Client: The target is UPF0145 protein Dred_2155 from Desulforamulus reducens.

Target sequence: MIITTTGIIEGKPIRQYFGLVNGEAIMGANVVRDIFASITDIVGGRSGAYESKLAHAREIALEEMTEQARRMGANAIVGVDLDYEVIREGMLMVSASGTAVQI

Starting minibinder: ESLEERLKALVKELIRFAIITVGRIVKKAIAIEEEENKKLSPEERKEIAKEIAKKALPIVLKIIAKNLPRQLKIAQ

Modelled complex:
């Protein structure tokens, strides 16, 4: 499955548009609190745990979106966008969305 | 099929997408709320679900709006 933020893939014309696909992962208050605590750590190795948790949430969102596209028979997703949204106090949602296509 | 019929089918699919996506978001958020806090009463669950749905719906509508030009190509 090819995933791109662009509306087209150079050299590979879109042969069919299938539909809108989306996936999301929600991080609860405990996870969000831990991420903010890691950000305030001034130690030189400040990458790490919080980046890992954010990366995992992105992976879940992208995989869920990809599975929707695969069920449609798509081989690519175009116009992919990642959004970070607060849906409740202390809860952060990572949302992935795009258009499933055949190239 | 006529263009009118294809547009009606698109509207139906976008409504289905919105209902399903908001519902999925609400379920996930409720599960996390109960995991991190105590179990919710049926009344509390219903109230919190409404609050989450109110937040999720504009997000989902924004997703639809950002992708609408491509979705219109499906109808054409």
């Amino acid at each position: 499955m090819i995933i791109t933020t662009t509306g087209i893939i150079e050299g590979k014309p879109i042969r069919q548009y299938f539909g809108l696909v989306n996936g999301e992962a929600i991080m609860g208050a405990n996870v969000v609190r831990d991420i903010f605590a890691s950000i305030t750590d001034i130690v030189g190795g400040r990458s790490g745990a919080y980046e890992s948790k954010l990366a995992h949430a992105r992976e879940i969102a992208l995989e869920e979106m990809t599975e929707q596209a695969r069920r449609m028979g798509a081989n690519a997703i175009v116009g992919v966008d990642l959004d970070y949204e607060v849906i409740r106090e202390g809860m952060l949602m990572v949302s992935a969305s795009g258009t499933a296509v055949q190239i | 099929e006529s263009l009118e019929e294809r547009l009606k089918a698109l509207v139906k699919e976008l409504i289905r997408f919105a209902i399903i996506t908001v519902g999925r978001i609400v379920k996930k958020a409720i599960a996390i709320e109960e995991e991190e806090n105590k179990k919710l009463s049926p009344e509390e669950r219903k109230e919190i679900a409404k609050e989450i749905a109110k937040k999720a719906l504009p997000i989902v509508l924004k997703i639809i709006a950002k992708n609408l030009p491509r979705q219109l190509k499906i109808a054409q």

Consultant: Every structure and binding effect discussed here is predicted rather than measured.

Client: What does the first step, I48F in the binder's second helix, do?

Consultant: Predicted binding stays about the same. Ile48 rests against the target's Arg88, and the larger phenylalanine also reaches target Met91, to no evident benefit. The starting design remains the incumbent, our best so far.

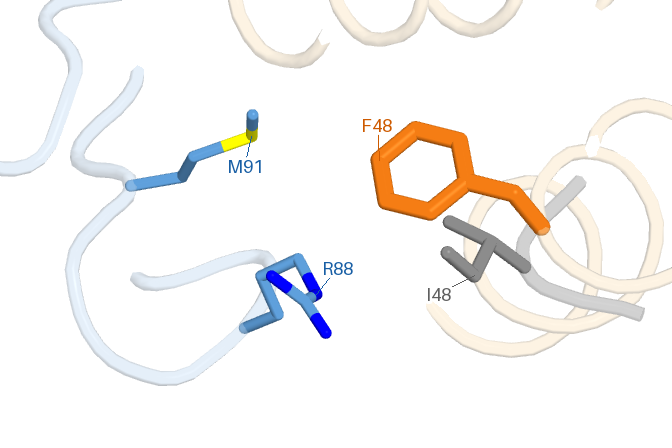
I48F beside target Arg88 and Met91, with the old side chain gray, the new one orange and target residues blue. In every panel, a dashed line is a polar contact in that particular model; only those that persist from model to model count as bonds in the text.

Client: And R24N, in the first helix?

Consultant: It comes out level in the prediction. Arg24 forms salt bridges with target Glu24 and Glu64, while the short, neutral asparagine only grazes Glu24. Binder Lys28 pairs with both glutamates too, which may cushion the loss.

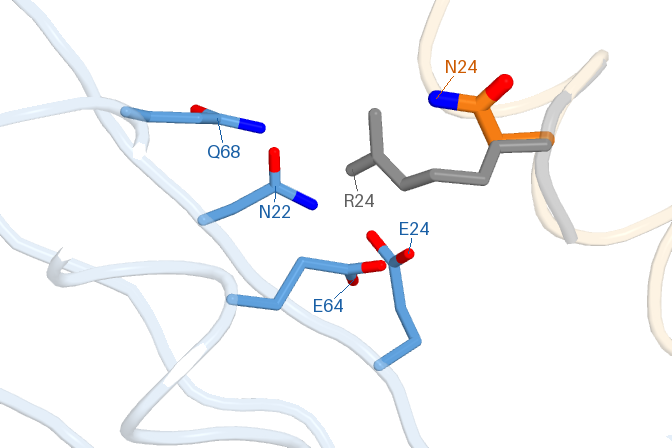
R24N with target Asn22, Glu24, Glu64 and Gln68.

Client: What about I32S, further along that helix?

Consultant: That is predicted to bind worse. Ile32 lies against the target's hydrophobic Ile26 and Met91, which small, polar serine hardly reaches. Binder Glu36 also loses its hydrogen bonds to the target backbone. The patch probably needs nonpolar cover.

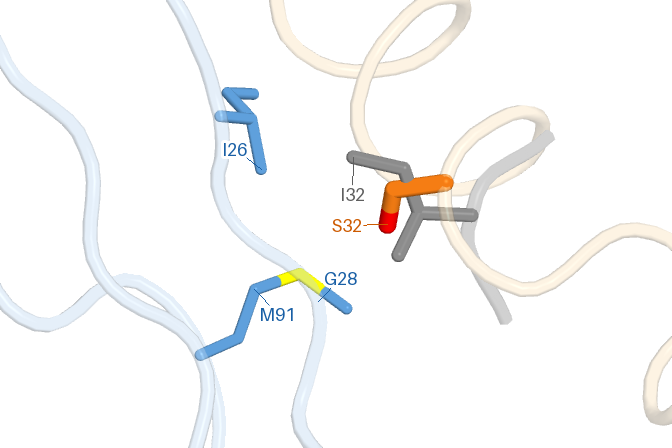
I32S with target Ile26, Gly28 and Met91.

Client: How does I48D fare?

Consultant: It comes out slightly ahead in the prediction and becomes the incumbent. Where isoleucine simply leaned on target Arg88, aspartate forms a salt bridge with it. Pairing opposite charges plausibly supplies the small gain.

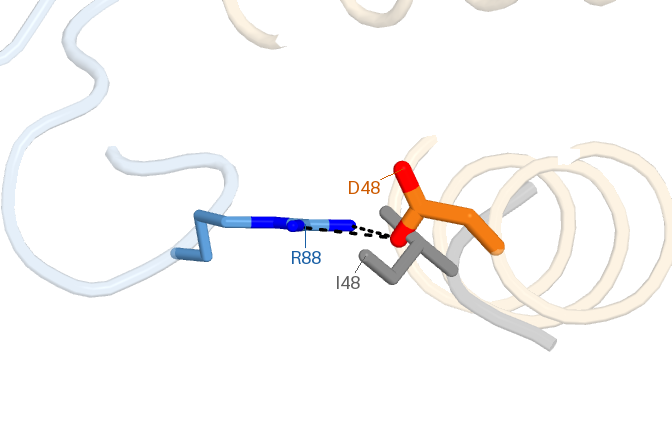
I48D beside target Arg88.

Client: Next come K8E and I15K in the first helix, together with D48I.

Consultant: The combination is less likely to bind, by the model, so Asp48 stays. Binder positions 8 and 15 have no lasting contact with the target before or after, and isoleucine gives up the salt bridge to target Arg88. That reversal may contribute, but the three changes can't be separated here.

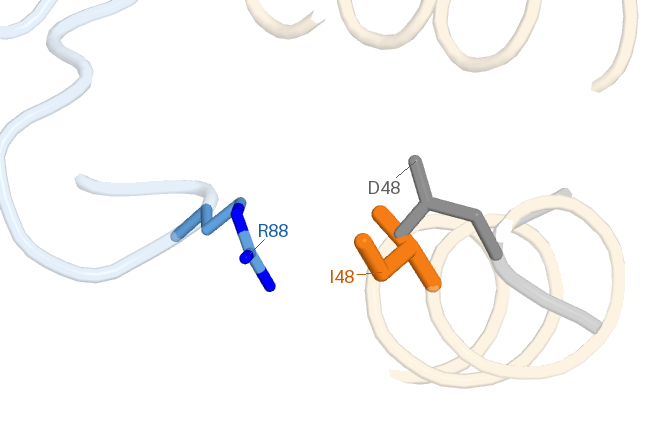
D48I beside target Arg88.

Client: What happens with I74T, near the end of the second helix?

Consultant: It is expected neither to help nor to hurt. Threonine, branched like isoleucine though more polar, keeps the contact with target Tyr17.

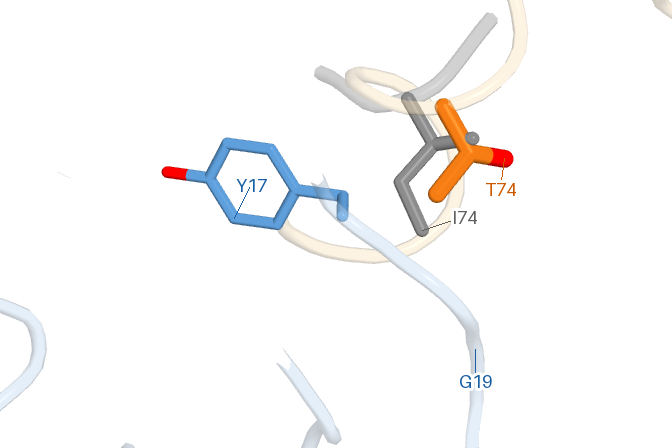
I74T with target Tyr17 and Gly19.

Client: And I32V?

Consultant: The model puts it even with the incumbent. Valine touches target Ile26 as isoleucine does. Set beside the serine result, this suggests the position tolerates a smaller side chain that remains hydrophobic.

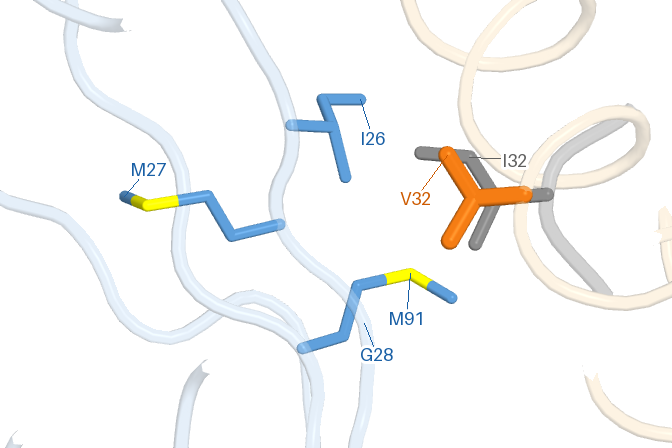
I32V with target Ile26, Met27, Gly28 and Met91.

Client: What does Q71L do in the second helix?

Consultant: It is predicted to stabilize the complex, and joins Asp48 in the incumbent. Glutamine touched target Leu20 and hydrogen-bonded to Thr99. Leucine gives up that bond and settles against Gly19 and Leu20. Nearby, binder Ile64 now meets target Leu20, and binder Asn67 touches target Gly98 and bonds to the Thr99 backbone. A nonpolar side chain probably suits this stretch of strand because it buries hydrophobic surface without the cost of pulling an amide out of water.

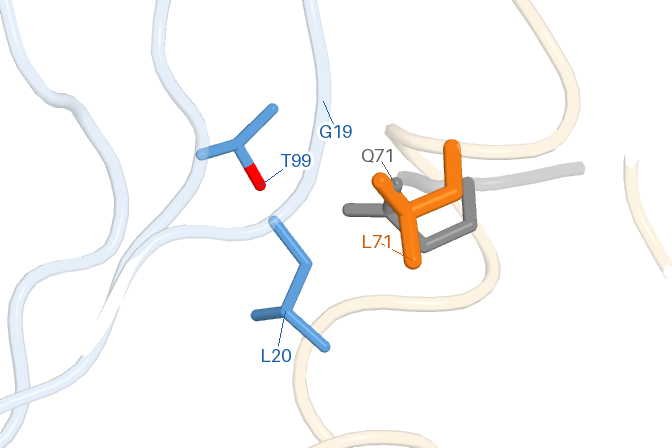
Q71L with target Gly19, Leu20 and Thr99.

Client: How about I74V on that design?

Consultant: It falls behind in the prediction. Ile74 now spans target Tyr17 and Phe18, whereas valine reaches only Tyr17. Binder Lys62 also loses a salt bridge to target Glu85, and binder Ile64 parts from target Leu20. Those losses may matter, but similarly sized threonine was tolerated before Leu71 arrived, so size alone is an uncertain explanation.

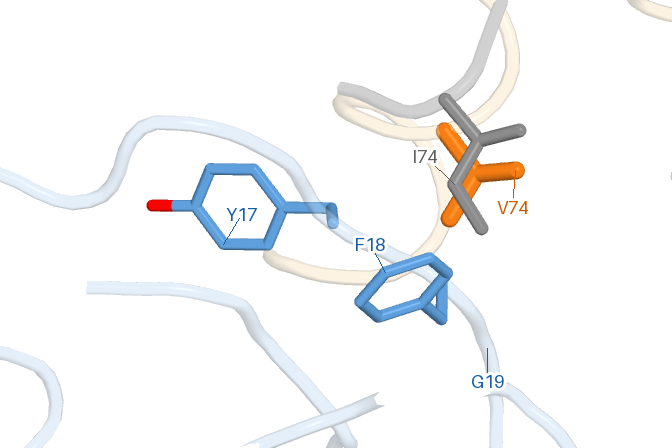
I74V with target Tyr17, Phe18 and Gly19.

Client: And R70Y, one helical turn away?

Consultant: Modelled binding hardly moves. Arg70 lies against target Tyr17 and Thr99 and hydrogen-bonds to the latter. Tyrosine loses the bond but keeps both neighbors and adds target Gly7 and Gly79, perhaps an even trade.

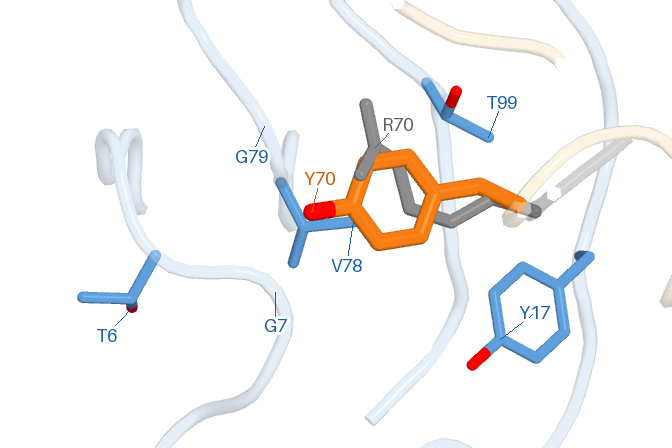
R70Y with target Gly7, Tyr17, Gly79 and Thr99.

Client: What if K8A, D48F and R70F come together?

Consultant: The prediction is a tie, so the incumbent stands. Binder position 8 stays clear of the target. Phe48 exchanges the salt bridge for contact with target Arg88 and Met91. Phe70 loses arginine's hydrogen bond while spreading onto target Gly7, Val78 and Gly79. Added surface may offset the lost polar bonds.

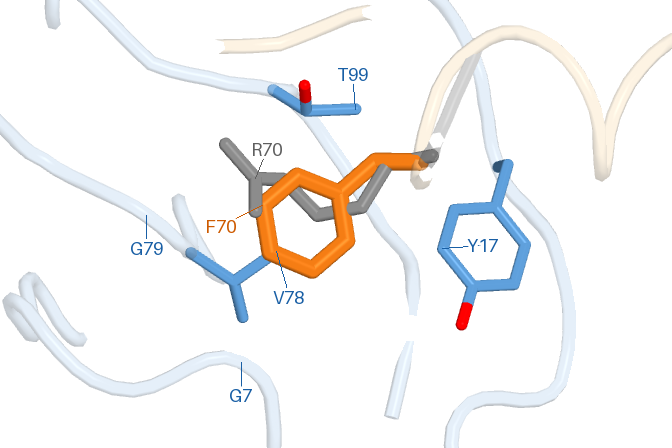
R70F with target Gly7, Tyr17, Val78, Gly79 and Thr99.

Client: What about E36N, late in the first helix?

Consultant: It is about as likely to bind, by the model. Glu36 hydrogen-bonds to the backbone of target Ala29 and Asn30, a loop that the shorter asparagine merely brushes. The contacts don't explain why that costs so little.

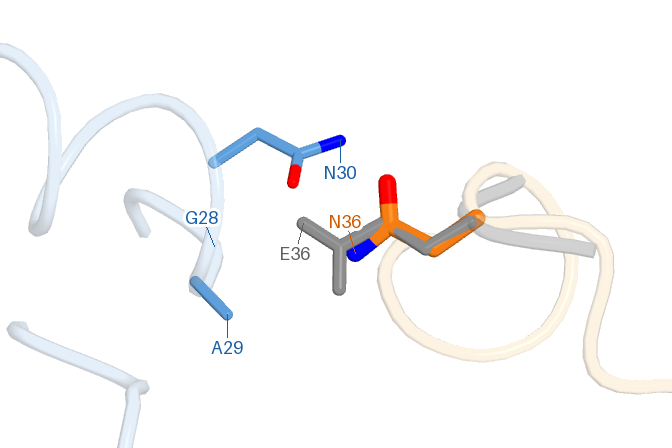
E36N with target Gly28, Ala29 and Asn30.

Client: The next step combines E13R, D48F and K66R.

Consultant: Together they are predicted to bind slightly better, and all three enter the incumbent. In the first helix, Glu13 had no stable partner, while Arg13 hydrogen-bonds to the backbone of target Phe18. Phe48 again trades the salt bridge for contact with target Arg88 and Met91. In the second helix, Arg66 keeps lysine's salt bridges to target Asp81 and Asp83 and also rests against Asp81. Arginine's long reach and broad charged tip may help at both sites, but no single change can take the credit.

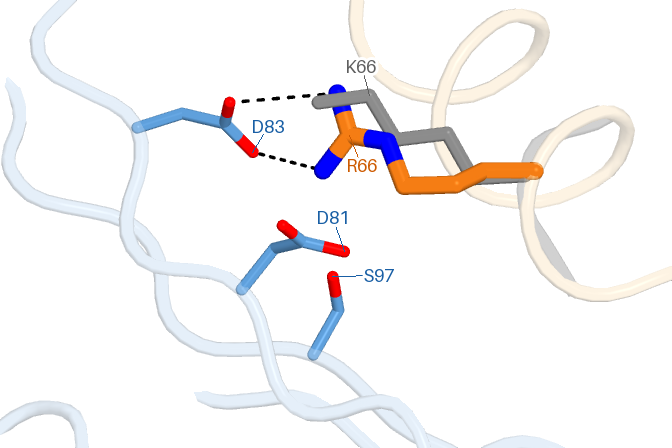
K66R with target Asp81, Asp83 and Ser97.

Client: And K27R with I32V and R70Y?

Consultant: No real difference is predicted. Position 27, in the binder's first helix, engages nothing on the target either way. Val32 still covers target Ile26 and Met91, and Tyr70 again swaps a hydrogen bond for wider contact. This agrees with I32V and R70Y each being neutral alone.

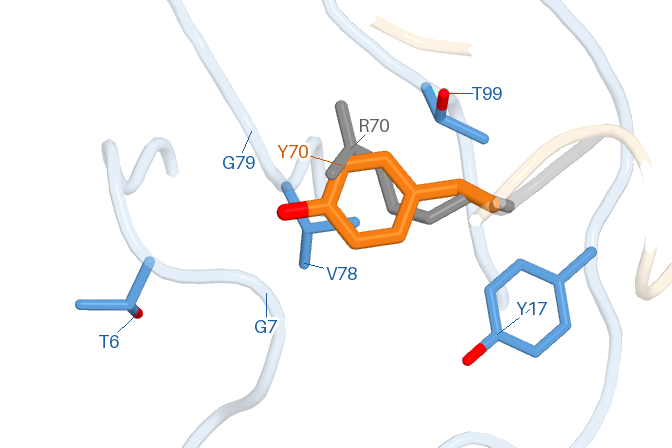
R70Y among target Gly7, Tyr17, Gly79 and Thr99.

Client: What does L7Y do, early in the first helix?

Consultant: It leaves expected binding much as it was. Neither leucine nor tyrosine holds a contact with the target, so the ring presumably has little to offer there.

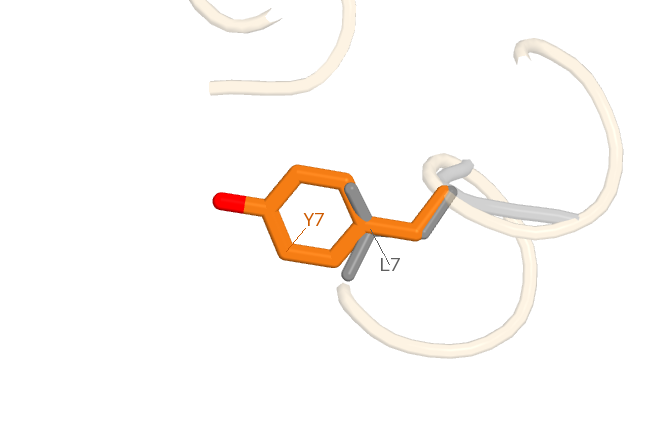
L7Y, with no target residue near enough to draw.

Client: And R24K?

Consultant: It draws level with the incumbent in the prediction and isn't kept. Here Arg24 hydrogen-bonds to target Asn22 and forms a salt bridge with Glu24. Lysine retains the charge but only skims target Glu24 and Gln68. As with asparagine, arginine's bonds appear dispensable.

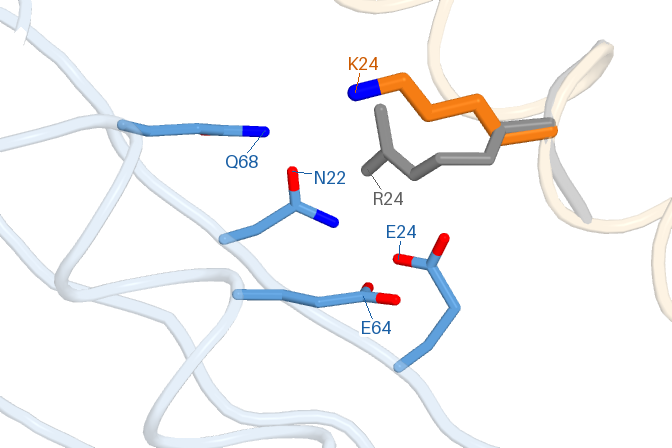
R24K with target Asn22, Glu24, Glu64 and Gln68.

Client: Which design is best overall?

Consultant: The one carrying E13R, I48F, K66R and Q71L relative to the start. It is predicted to bind far better than the starting design, and its modelled interface is confident.

Final sequence: ESLEERLKALVKRLIRFAIITVGRIVKKAIAIEEEENKKLSPEERKEFAKEIAKKALPIVLKIIARNLPRLLKIAQ

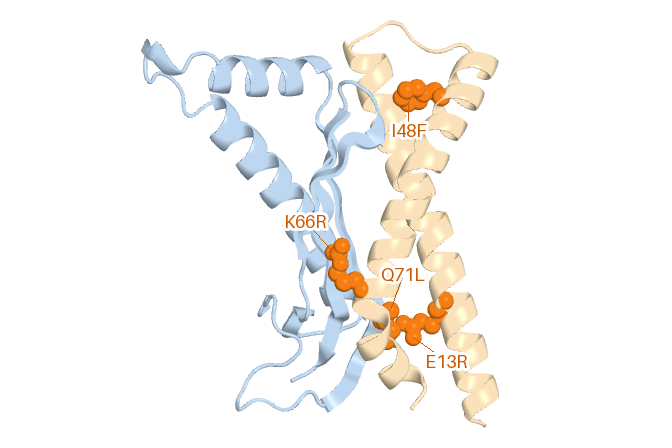
The final complex, with the target pale blue, the binder pale orange and side chains that differ from the start as orange spheres.

Client: So what does this target want from a binder?

Consultant: The predictions favor hydrophobic side chains along the target's strands. The clearest cases are binder Leu71 on target Gly19 and Leu20, isoleucine or valine at binder position 32 on target Ile26 and Met91, and binder Ile74 on target Tyr17 and Phe18. The binder's Phe17, Ile25, Ile59 and Ile63 fill out that face, though no step tests them.

Around it, the favored design has complementary charges: binder Lys28 facing target Glu24 and Glu64, binder Arg66 facing target Asp81 and Asp83, and binder Glu33 and Glu51 facing target Arg88. Support for binder Arg13 and Arg66 comes only from a combined change. Position 48 accepts aspartate or phenylalanine, and positions 24, 36 and 70 tolerate the substitutions tried.

The predictions argue against serine at 32, valine at 74 and a return to glutamine at 71. They also give no reason to add an aromatic ring merely to touch more of the target.